# Reading a helical binder one side chain at a time

The surface this binder covers is a largely helical face, where hydrophobic side chains lie among charged and polar ones. It belongs to the Clostridiaceae protein annotated as phage tail assembly chaperone protein, E, or 41 or 14. All structures and binding changes here are computed predictions, not observations.

Target sequence: MARKISVKPVERIELEFADGTKKDILFSAASVATLDEEFDGALKVVSKIQTQPYETGAKIIYAGMKVCDDSITLDEVKALTVEMPFDIIMELIEEFTNNLSKTMNKKDIGAFKKDFIKEILQNMK

Starting binder: DEEAKVEYIRQKIRFMNIQAKFFMRLAKKEGDDDIEELMRLFRRYRKVQVRRAARRLGAEDDVDEFFEEVDEFIDELEEEALDD

Folding the sequences together gives this model.
Amino acid sequence: MARKISVKPVERIELEFADGTKKDILFSAASVATLDEEFDGALKVVSKIQTQPYETGAKIIYAGMKVCDDSITLDEVKALTVEMPFDIIMELIEEFTNNLSKTMNKKDIGAFKKDFIKEILQNMK
Amino acid sequence: DEEAKVEYIRQKIRFMNIQAKFFMRLAKKEGDDDIEELMRLFRRYRKVQVRRAARRLGAEDDVDEFFEEVDEFIDELEEEALDD
């Protein structure tokens, strides 16, 4: 079988795990919608990168994987991320936030600033 | 293990760097001076969190090194924004 060359459409990311399992990630408007529908919202999730990095990472990766495989669950993704190198989790979070920033308008930016200030105040003592 | 404690704190700094990059991308998109004020607040917040983690883990002797890493990354991001 010829190797699949995924030419954009959109910056699909393929993860290959030690056992040969492959999972695709697509950070798109659909992944943002997943975070908005199943969690407290994409902006709220991103505001917690510093304080809950692994939980945030699992949610972001889940949202991207779900675009490619509607049957995946957050628990499956959490199990996968337990074994992922730290640097890979960081790279995926950064890729998601890069894509998210491209679509934000003034209202979205204002909401993020409010969420982030709230997070800061909750975590400052 | 002392080196494990230091590495944990450096990982925390790297996650904070991701958030700082996100702020900088928003500033470039909007040309918003308010984001610069938030970056200064964020720099202070990062140092509070780093000091707290270092104290909790008994790595306070390395705090100045951690602060320098925090400052250097943010200084680089601010220089990049001025090149807009």

The 84-residue binder meets the target through its first two helices and the loop between them. Every substitution is in the binder, and each mutant is compared with the incumbent, the best design so far.

## Arginine 25 to histidine, leucine 26 to alanine, lysine 29 to glycine, tyrosine 45 to glutamate

Problem: Are these substitutions predicted to favour binding?

Solution: No, they are unfavourable. The mutant has no reliable pose, so only the original contacts can be read. Arg25 hydrogen-bonds to target Asn98, Leu26 lies against target Met104, Ile109 and Phe112, Lys29 bonds to the target backbone, and Tyr45 covers target Ile120 and Met124. Shortening so many contacting side chains probably costs too much.

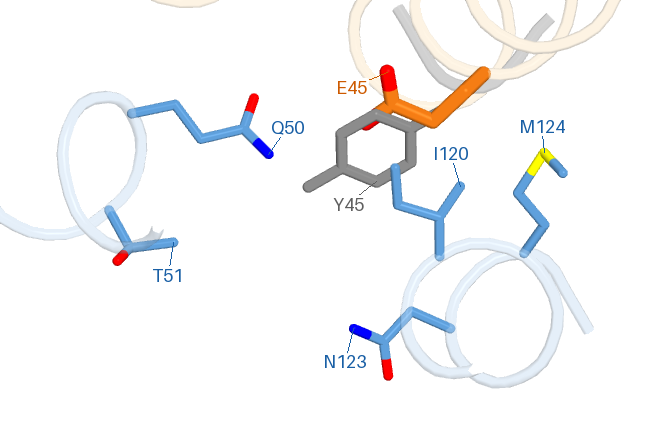
Tyrosine 45 to glutamate near target Gln50, Ile120 and Met124, with the old side chain gray, the new orange and the target's residues blue. Here and below, any dashes link polar atoms that lie close in one sampled model; the description keeps to bonds found in a majority of the models.

## Tyrosine 45 to serine

Problem: This mutant and the incumbent are predicted to bind about equally. True or false?

Solution: True. On helix 2, serine keeps the contact with target Met124 but gives up Gln50 and Ile120, suggesting that the ring contributes little. The starting design stays.

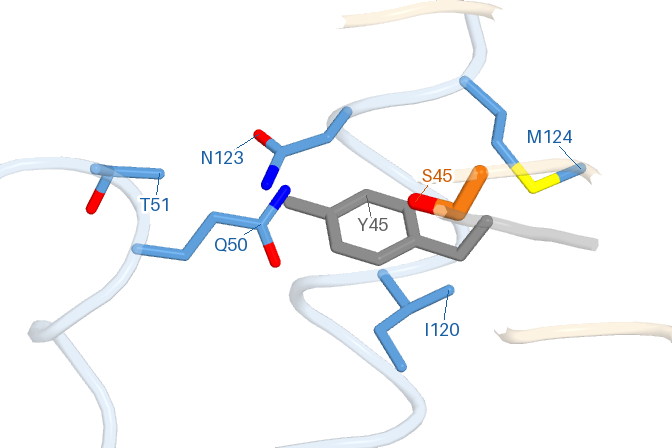
Tyrosine 45 to serine, with target Gln50, Ile120 and Met124.

## Leucine 26 to phenylalanine, aspartate 32 to asparagine, phenylalanine 42 to tryptophan, tyrosine 45 to tryptophan

Problem: Is this mutant expected to bind more tightly?

Solution: No, predicted binding is far weaker, and no dependable pose emerges. Three interface side chains grow, including Phe42 against target Phe116, while Asp32 loses the charge that pairs with target Lys113. Crowding, lost attraction or both could be responsible.

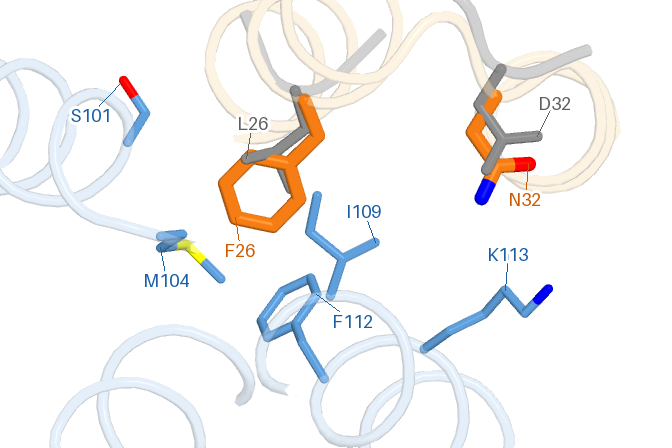
Leucine 26 to phenylalanine and aspartate 32 to asparagine, with target Met104, Ile109, Phe112 and Lys113.

## Glutamine 11 to asparagine, glutamine 19 to lysine, glutamate 30 to aspartate, leucine 38 to histidine

Problem: Are these substitutions likely to hurt the modelled interaction?

Solution: No, they should help greatly, and this mutant becomes the incumbent. Gln19, on helix 1, hydrogen-bonds to the backbone of target Val46. Lys19 instead bonds to the target's Ser47 backbone and Gln50, and forms a salt bridge with Glu119. Asp30 adds a salt bridge to target Lys113. Asn11 keeps the contact with target Phe86, while His38 only grazes Ile117, where leucine packs. The new charge pairs plausibly explain the gain, though no substitution is isolated.

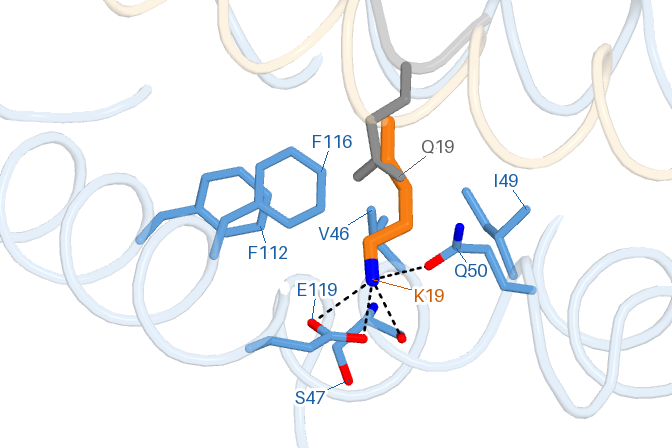
Glutamine 19 to lysine, with target Val46, Ser47, Gln50 and Glu119.

## Phenylalanine 15 to methionine

Problem: Where should this mutant rank in predicted binding?

Solution: Above the incumbent, which it replaces. Methionine keeps the ring's contacts with target Ile49, Gln50, Pro53 and Phe86, dropping Met90. A flexible hydrophobic chain may settle into this patch more comfortably.

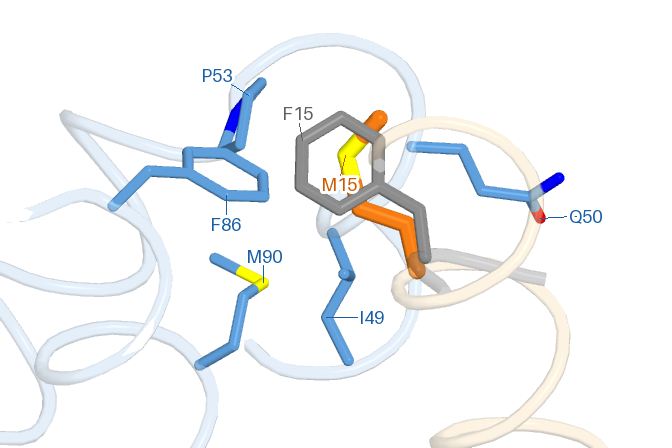
Phenylalanine 15 to methionine, with target Ile49, Gln50, Pro53, Phe86 and Met90.

## Methionine 16 to arginine, lysine 21 to asparagine, phenylalanine 22 to methionine, leucine 41 to methionine

Problem: Is binding predicted to be better with these substitutions?

Solution: No, worse. Met22 loses the ring's contacts with target Leu43, Val46 and Ser101, and Asn21 trades a salt bridge to target Glu94 for a hydrogen bond to Asn98. Arg16 still touches target Gln50, and Met41 adds Leu121. An underfilled pocket and a lost charge pair are the likeliest causes.

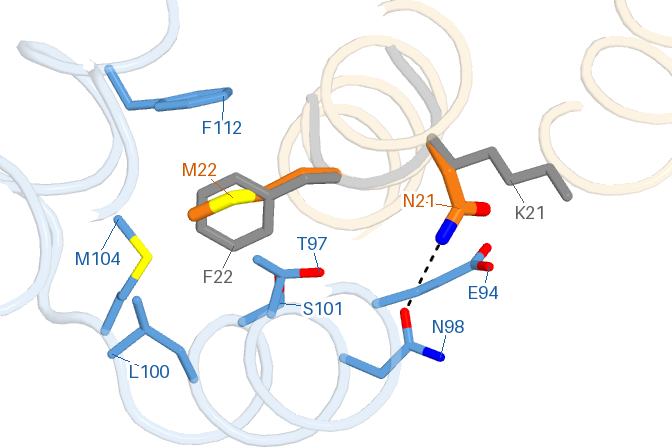
Phenylalanine 22 to methionine and lysine 21 to asparagine, with target Glu94, Asn98, Leu100 and Phe112.

## Aspartate 30 to tyrosine

Problem: Is this a favourable change for predicted binding?

Solution: No, it is strongly unfavourable. Near the end of helix 1, tyrosine keeps target Ile109 and bonds to the Met104 backbone, but forfeits the salt bridge to Lys113. The binder's Leu26 also loses target Phe112. A compact acid seems to suit this spot.

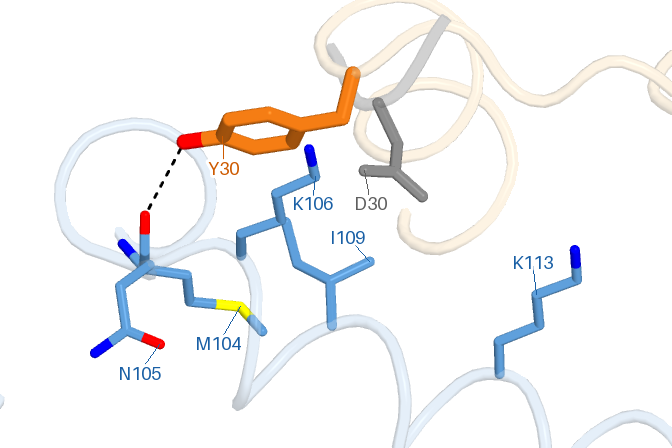
Aspartate 30 to tyrosine, with target Met104, Ile109 and Lys113.

## Arginine 10 to tyrosine, isoleucine 18 to valine, leucine 26 to phenylalanine, alanine 27 to glutamine

Problem: The model has this mutant and the incumbent binding about equally. True or false?

Solution: False, the mutant is predicted to bind far worse. Tyr10 loses a salt bridge to target Asp87. Phe26 leaves target Met104 and Phe112, and nearby Lys29 loses hydrogen bonds to the target backbone, perhaps displaced by the ring. Val18 keeps its partners and Gln27 gains a bond to target Lys113, evidently without compensating.

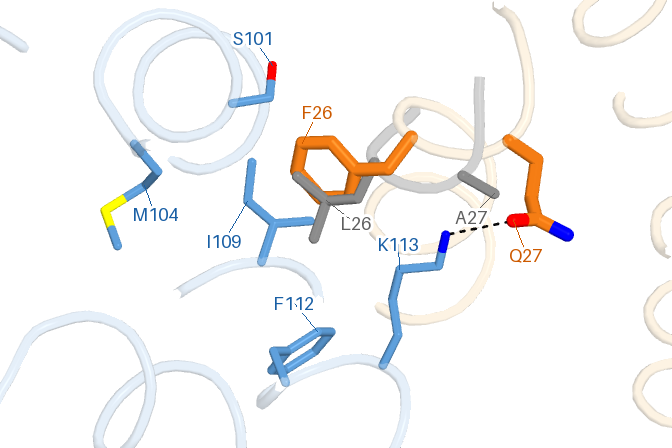
Leucine 26 to phenylalanine and alanine 27 to glutamine, with target Met104, Phe112 and Lys113.

## Lysine 19 to tryptophan

Problem: Does the model have this mutant binding more tightly?

Solution: No, predicted binding is weaker. Tryptophan still rests against target Ile49, Gln50 and Phe116, but lysine's hydrogen bonds and its salt bridge to Glu119 vanish. Bulk apparently cannot replace a charged tip here.

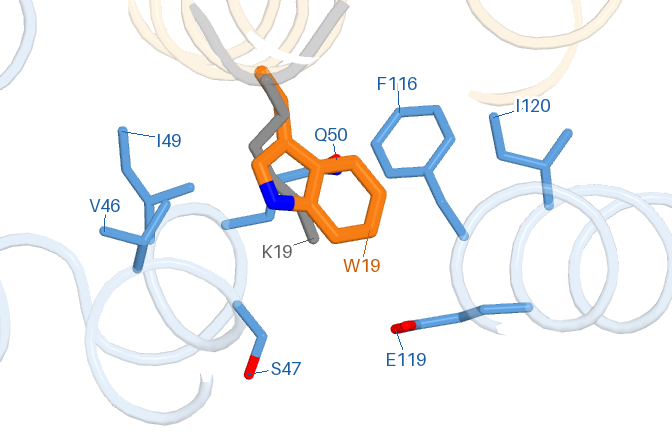
Lysine 19 to tryptophan, with target Ser47, Gln50, Phe116 and Glu119.

## Leucine 41 to tyrosine

Problem: Is this substitution expected to hurt the interaction?

Solution: Yes, it likely does. Leucine, on helix 2, nestles against target Ile117, Ile120 and Met124, whereas tyrosine only brushes them. The flat ring probably fits this aliphatic patch poorly.

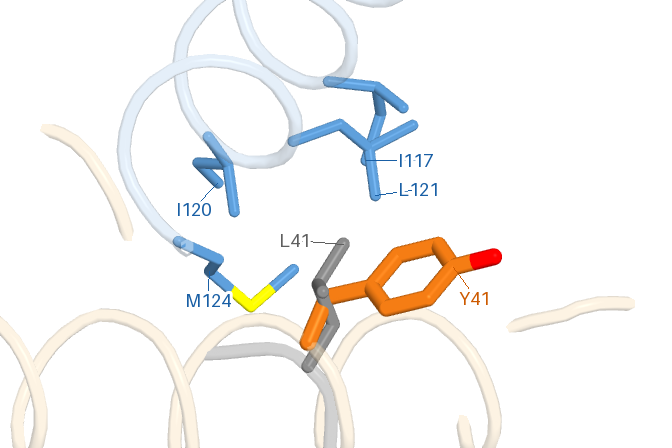
Leucine 41 to tyrosine, with target Ile117, Ile120, Leu121 and Met124.

## Tyrosine 45 to aspartate

Problem: How does this mutant rank in computed binding?

Solution: Level with the incumbent, which stays. Aspartate loses a hydrogen bond to target Gln50 but still meets Ile120 and Met124. As with serine, the ring looks dispensable.

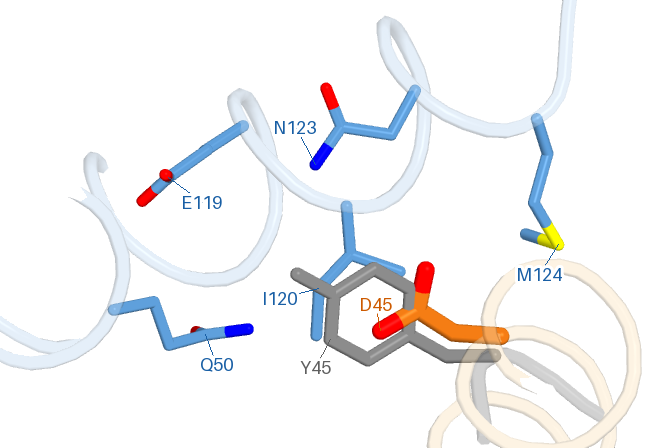
Tyrosine 45 to aspartate, with target Gln50, Ile120 and Met124.

## Aspartate 32 to serine

Problem: Is this mutant predicted to bind better?

Solution: No, worse. From the loop, aspartate forms a salt bridge with target Lys113, which neutral serine hardly reaches. That lysine appears to reward a second acid alongside Asp30.

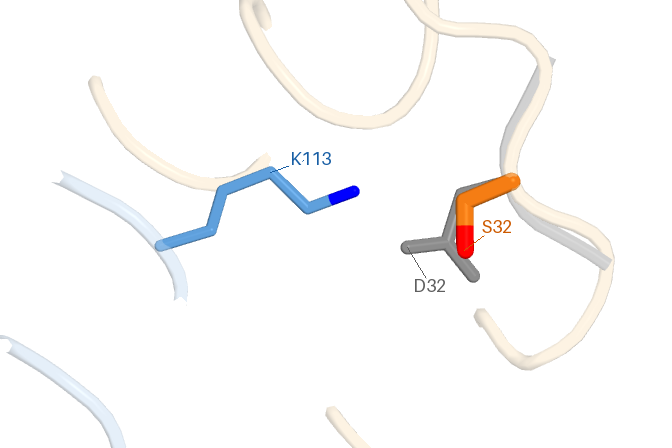
Aspartate 32 to serine, with target Lys113.

## Aspartate 1 to serine

Problem: Does the model count this change as favourable for binding?

Solution: Yes, and the mutant becomes the incumbent. Neither residue at the binder's N-terminus touches the target steadily. The binder's Arg14 gains packing against target Asp87, but the contacts do not explain the link.

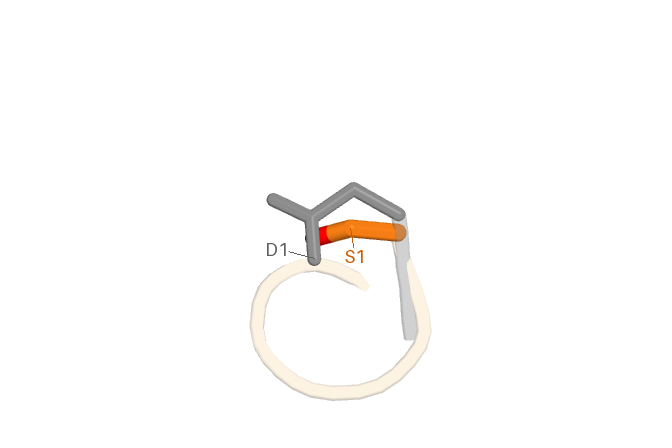
Aspartate 1 to serine, with no target residue close enough to draw.

## Methionine 15 to leucine

Problem: Predicted binding is about the same for this mutant and the incumbent. True or false?

Solution: False, it is worse for the mutant. Leucine gains target Met90 but loses Gln50, and the binder's Lys19 loses its hydrogen bond to that glutamine. Since methionine outranks both leucine and phenylalanine, an unbranched chain may fit best.

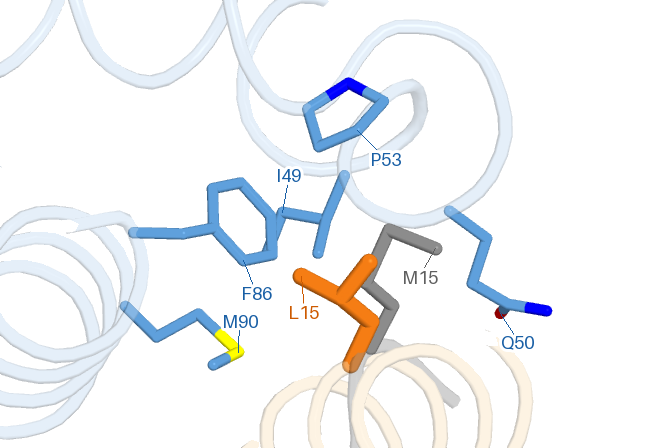
Methionine 15 to leucine, with target Ile49, Gln50, Phe86 and Met90.

## Phenylalanine 22 to tyrosine

Problem: Should we expect tighter binding from this mutant?

Solution: No, predicted binding is much weaker. The ring still sits among target Val46, Leu100, Met104 and Phe112, losing only Leu43. Burying a hydroxyl in this hydrophobic pocket, with no hydrogen-bond partner, is the probable cost.

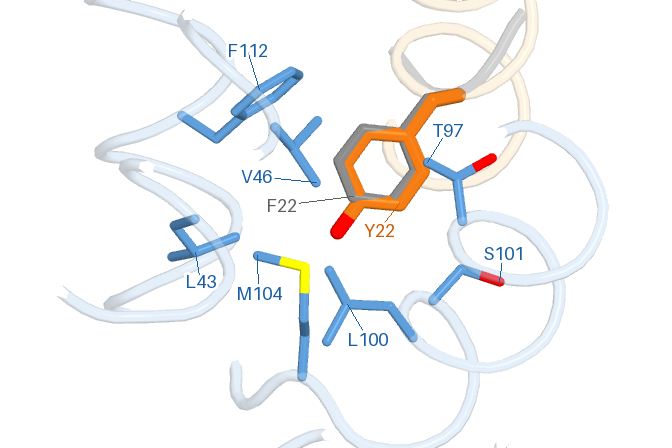
Phenylalanine 22 to tyrosine, with target Leu43, Val46, Leu100, Met104 and Phe112.

## Leucine 77 to isoleucine

Problem: Is this substitution predicted to harm the interaction?

Solution: Yes, it likely does. Position 77, on helix 3, has no steady target contact either way, though the binder's Arg14 loses packing against target Asp87. Isoleucine suits helices less well than leucine, so the effect may come through the binder's fold.

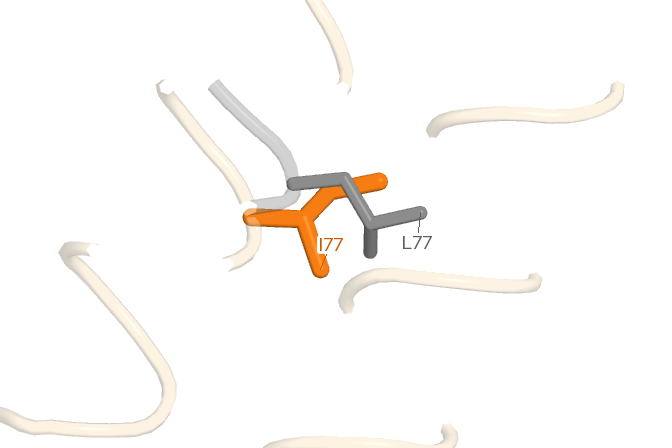
Leucine 77 to isoleucine, with no target residue near enough to show.

## Leucine 41 to lysine

Problem: Where does the model rank this mutant for binding?

Solution: Far below the incumbent. Leucine's packing against target Ile117 and Ile120 dwindles to glancing contact. Tyrosine also loses this fit, and lysine probably adds the penalty of a charge beside hydrophobic surface.

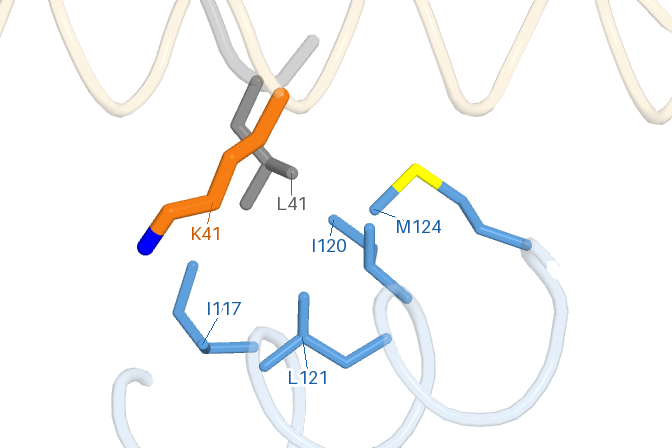
Leucine 41 to lysine, with target Ile117, Ile120, Leu121 and Met124.

## Alanine 81 to leucine

Problem: Does this substitution improve predicted binding?

Solution: No, it worsens it. Neither residue at this helix 3 position holds a target contact. The binder's Arg14 again loses packing against target Asp87, but the contacts leave the cause unclear.

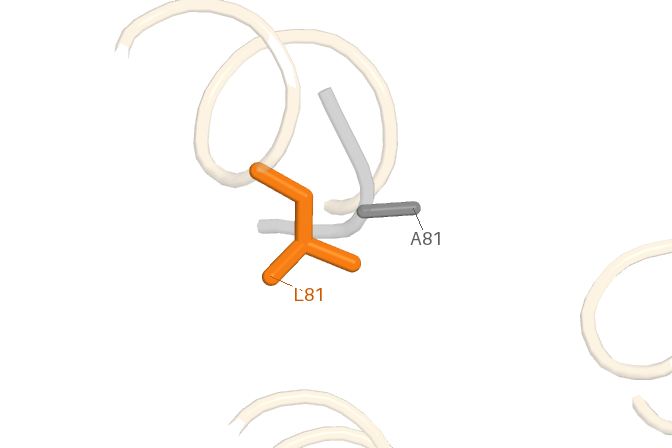
Alanine 81 to leucine, with no target residue within drawing range.

## What this target wants

The best design carries Ser1, Asn11, Met15, Lys19, Asp30 and His38. It is predicted to bind far better than the start, with a confidently modelled interface.

Final binder: SEEAKVEYIRNKIRMMNIKAKFFMRLAKKDGDDDIEEHMRLFRRYRKVQVRRAARRLGAEDDVDEFFEEVDEFIDELEEEALDD

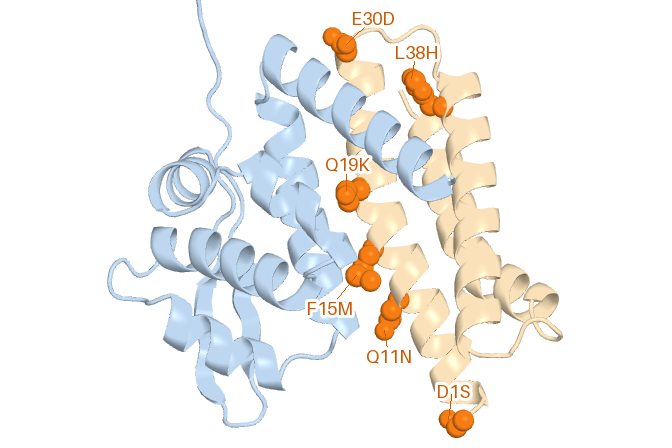
The final complex, with the target pale blue, the binder pale orange and side chains that differ from the start as orange spheres.

The predictions favour a hydrophobic spine on the binder: flexible Met15 against target Ile49, Pro53 and Phe86, Phe22 in the pocket lined by target Leu43, Val46, Leu100 and Phe112, and Leu41 on target Ile117 and Ile120. Leu26 seems worth keeping too, although it is only ever changed alongside other residues.

Around that spine, they favour complementary charges, with Lys19 reaching target Glu119, and Asp30 and Asp32 sharing target Lys113. Position 45 tolerates small polar or acidic side chains. The predictions discourage removing those salt bridges, adding a hydroxyl at 22, placing tyrosine or lysine at 41, and assuming that helix 3 can be changed freely because it lies outside the interface.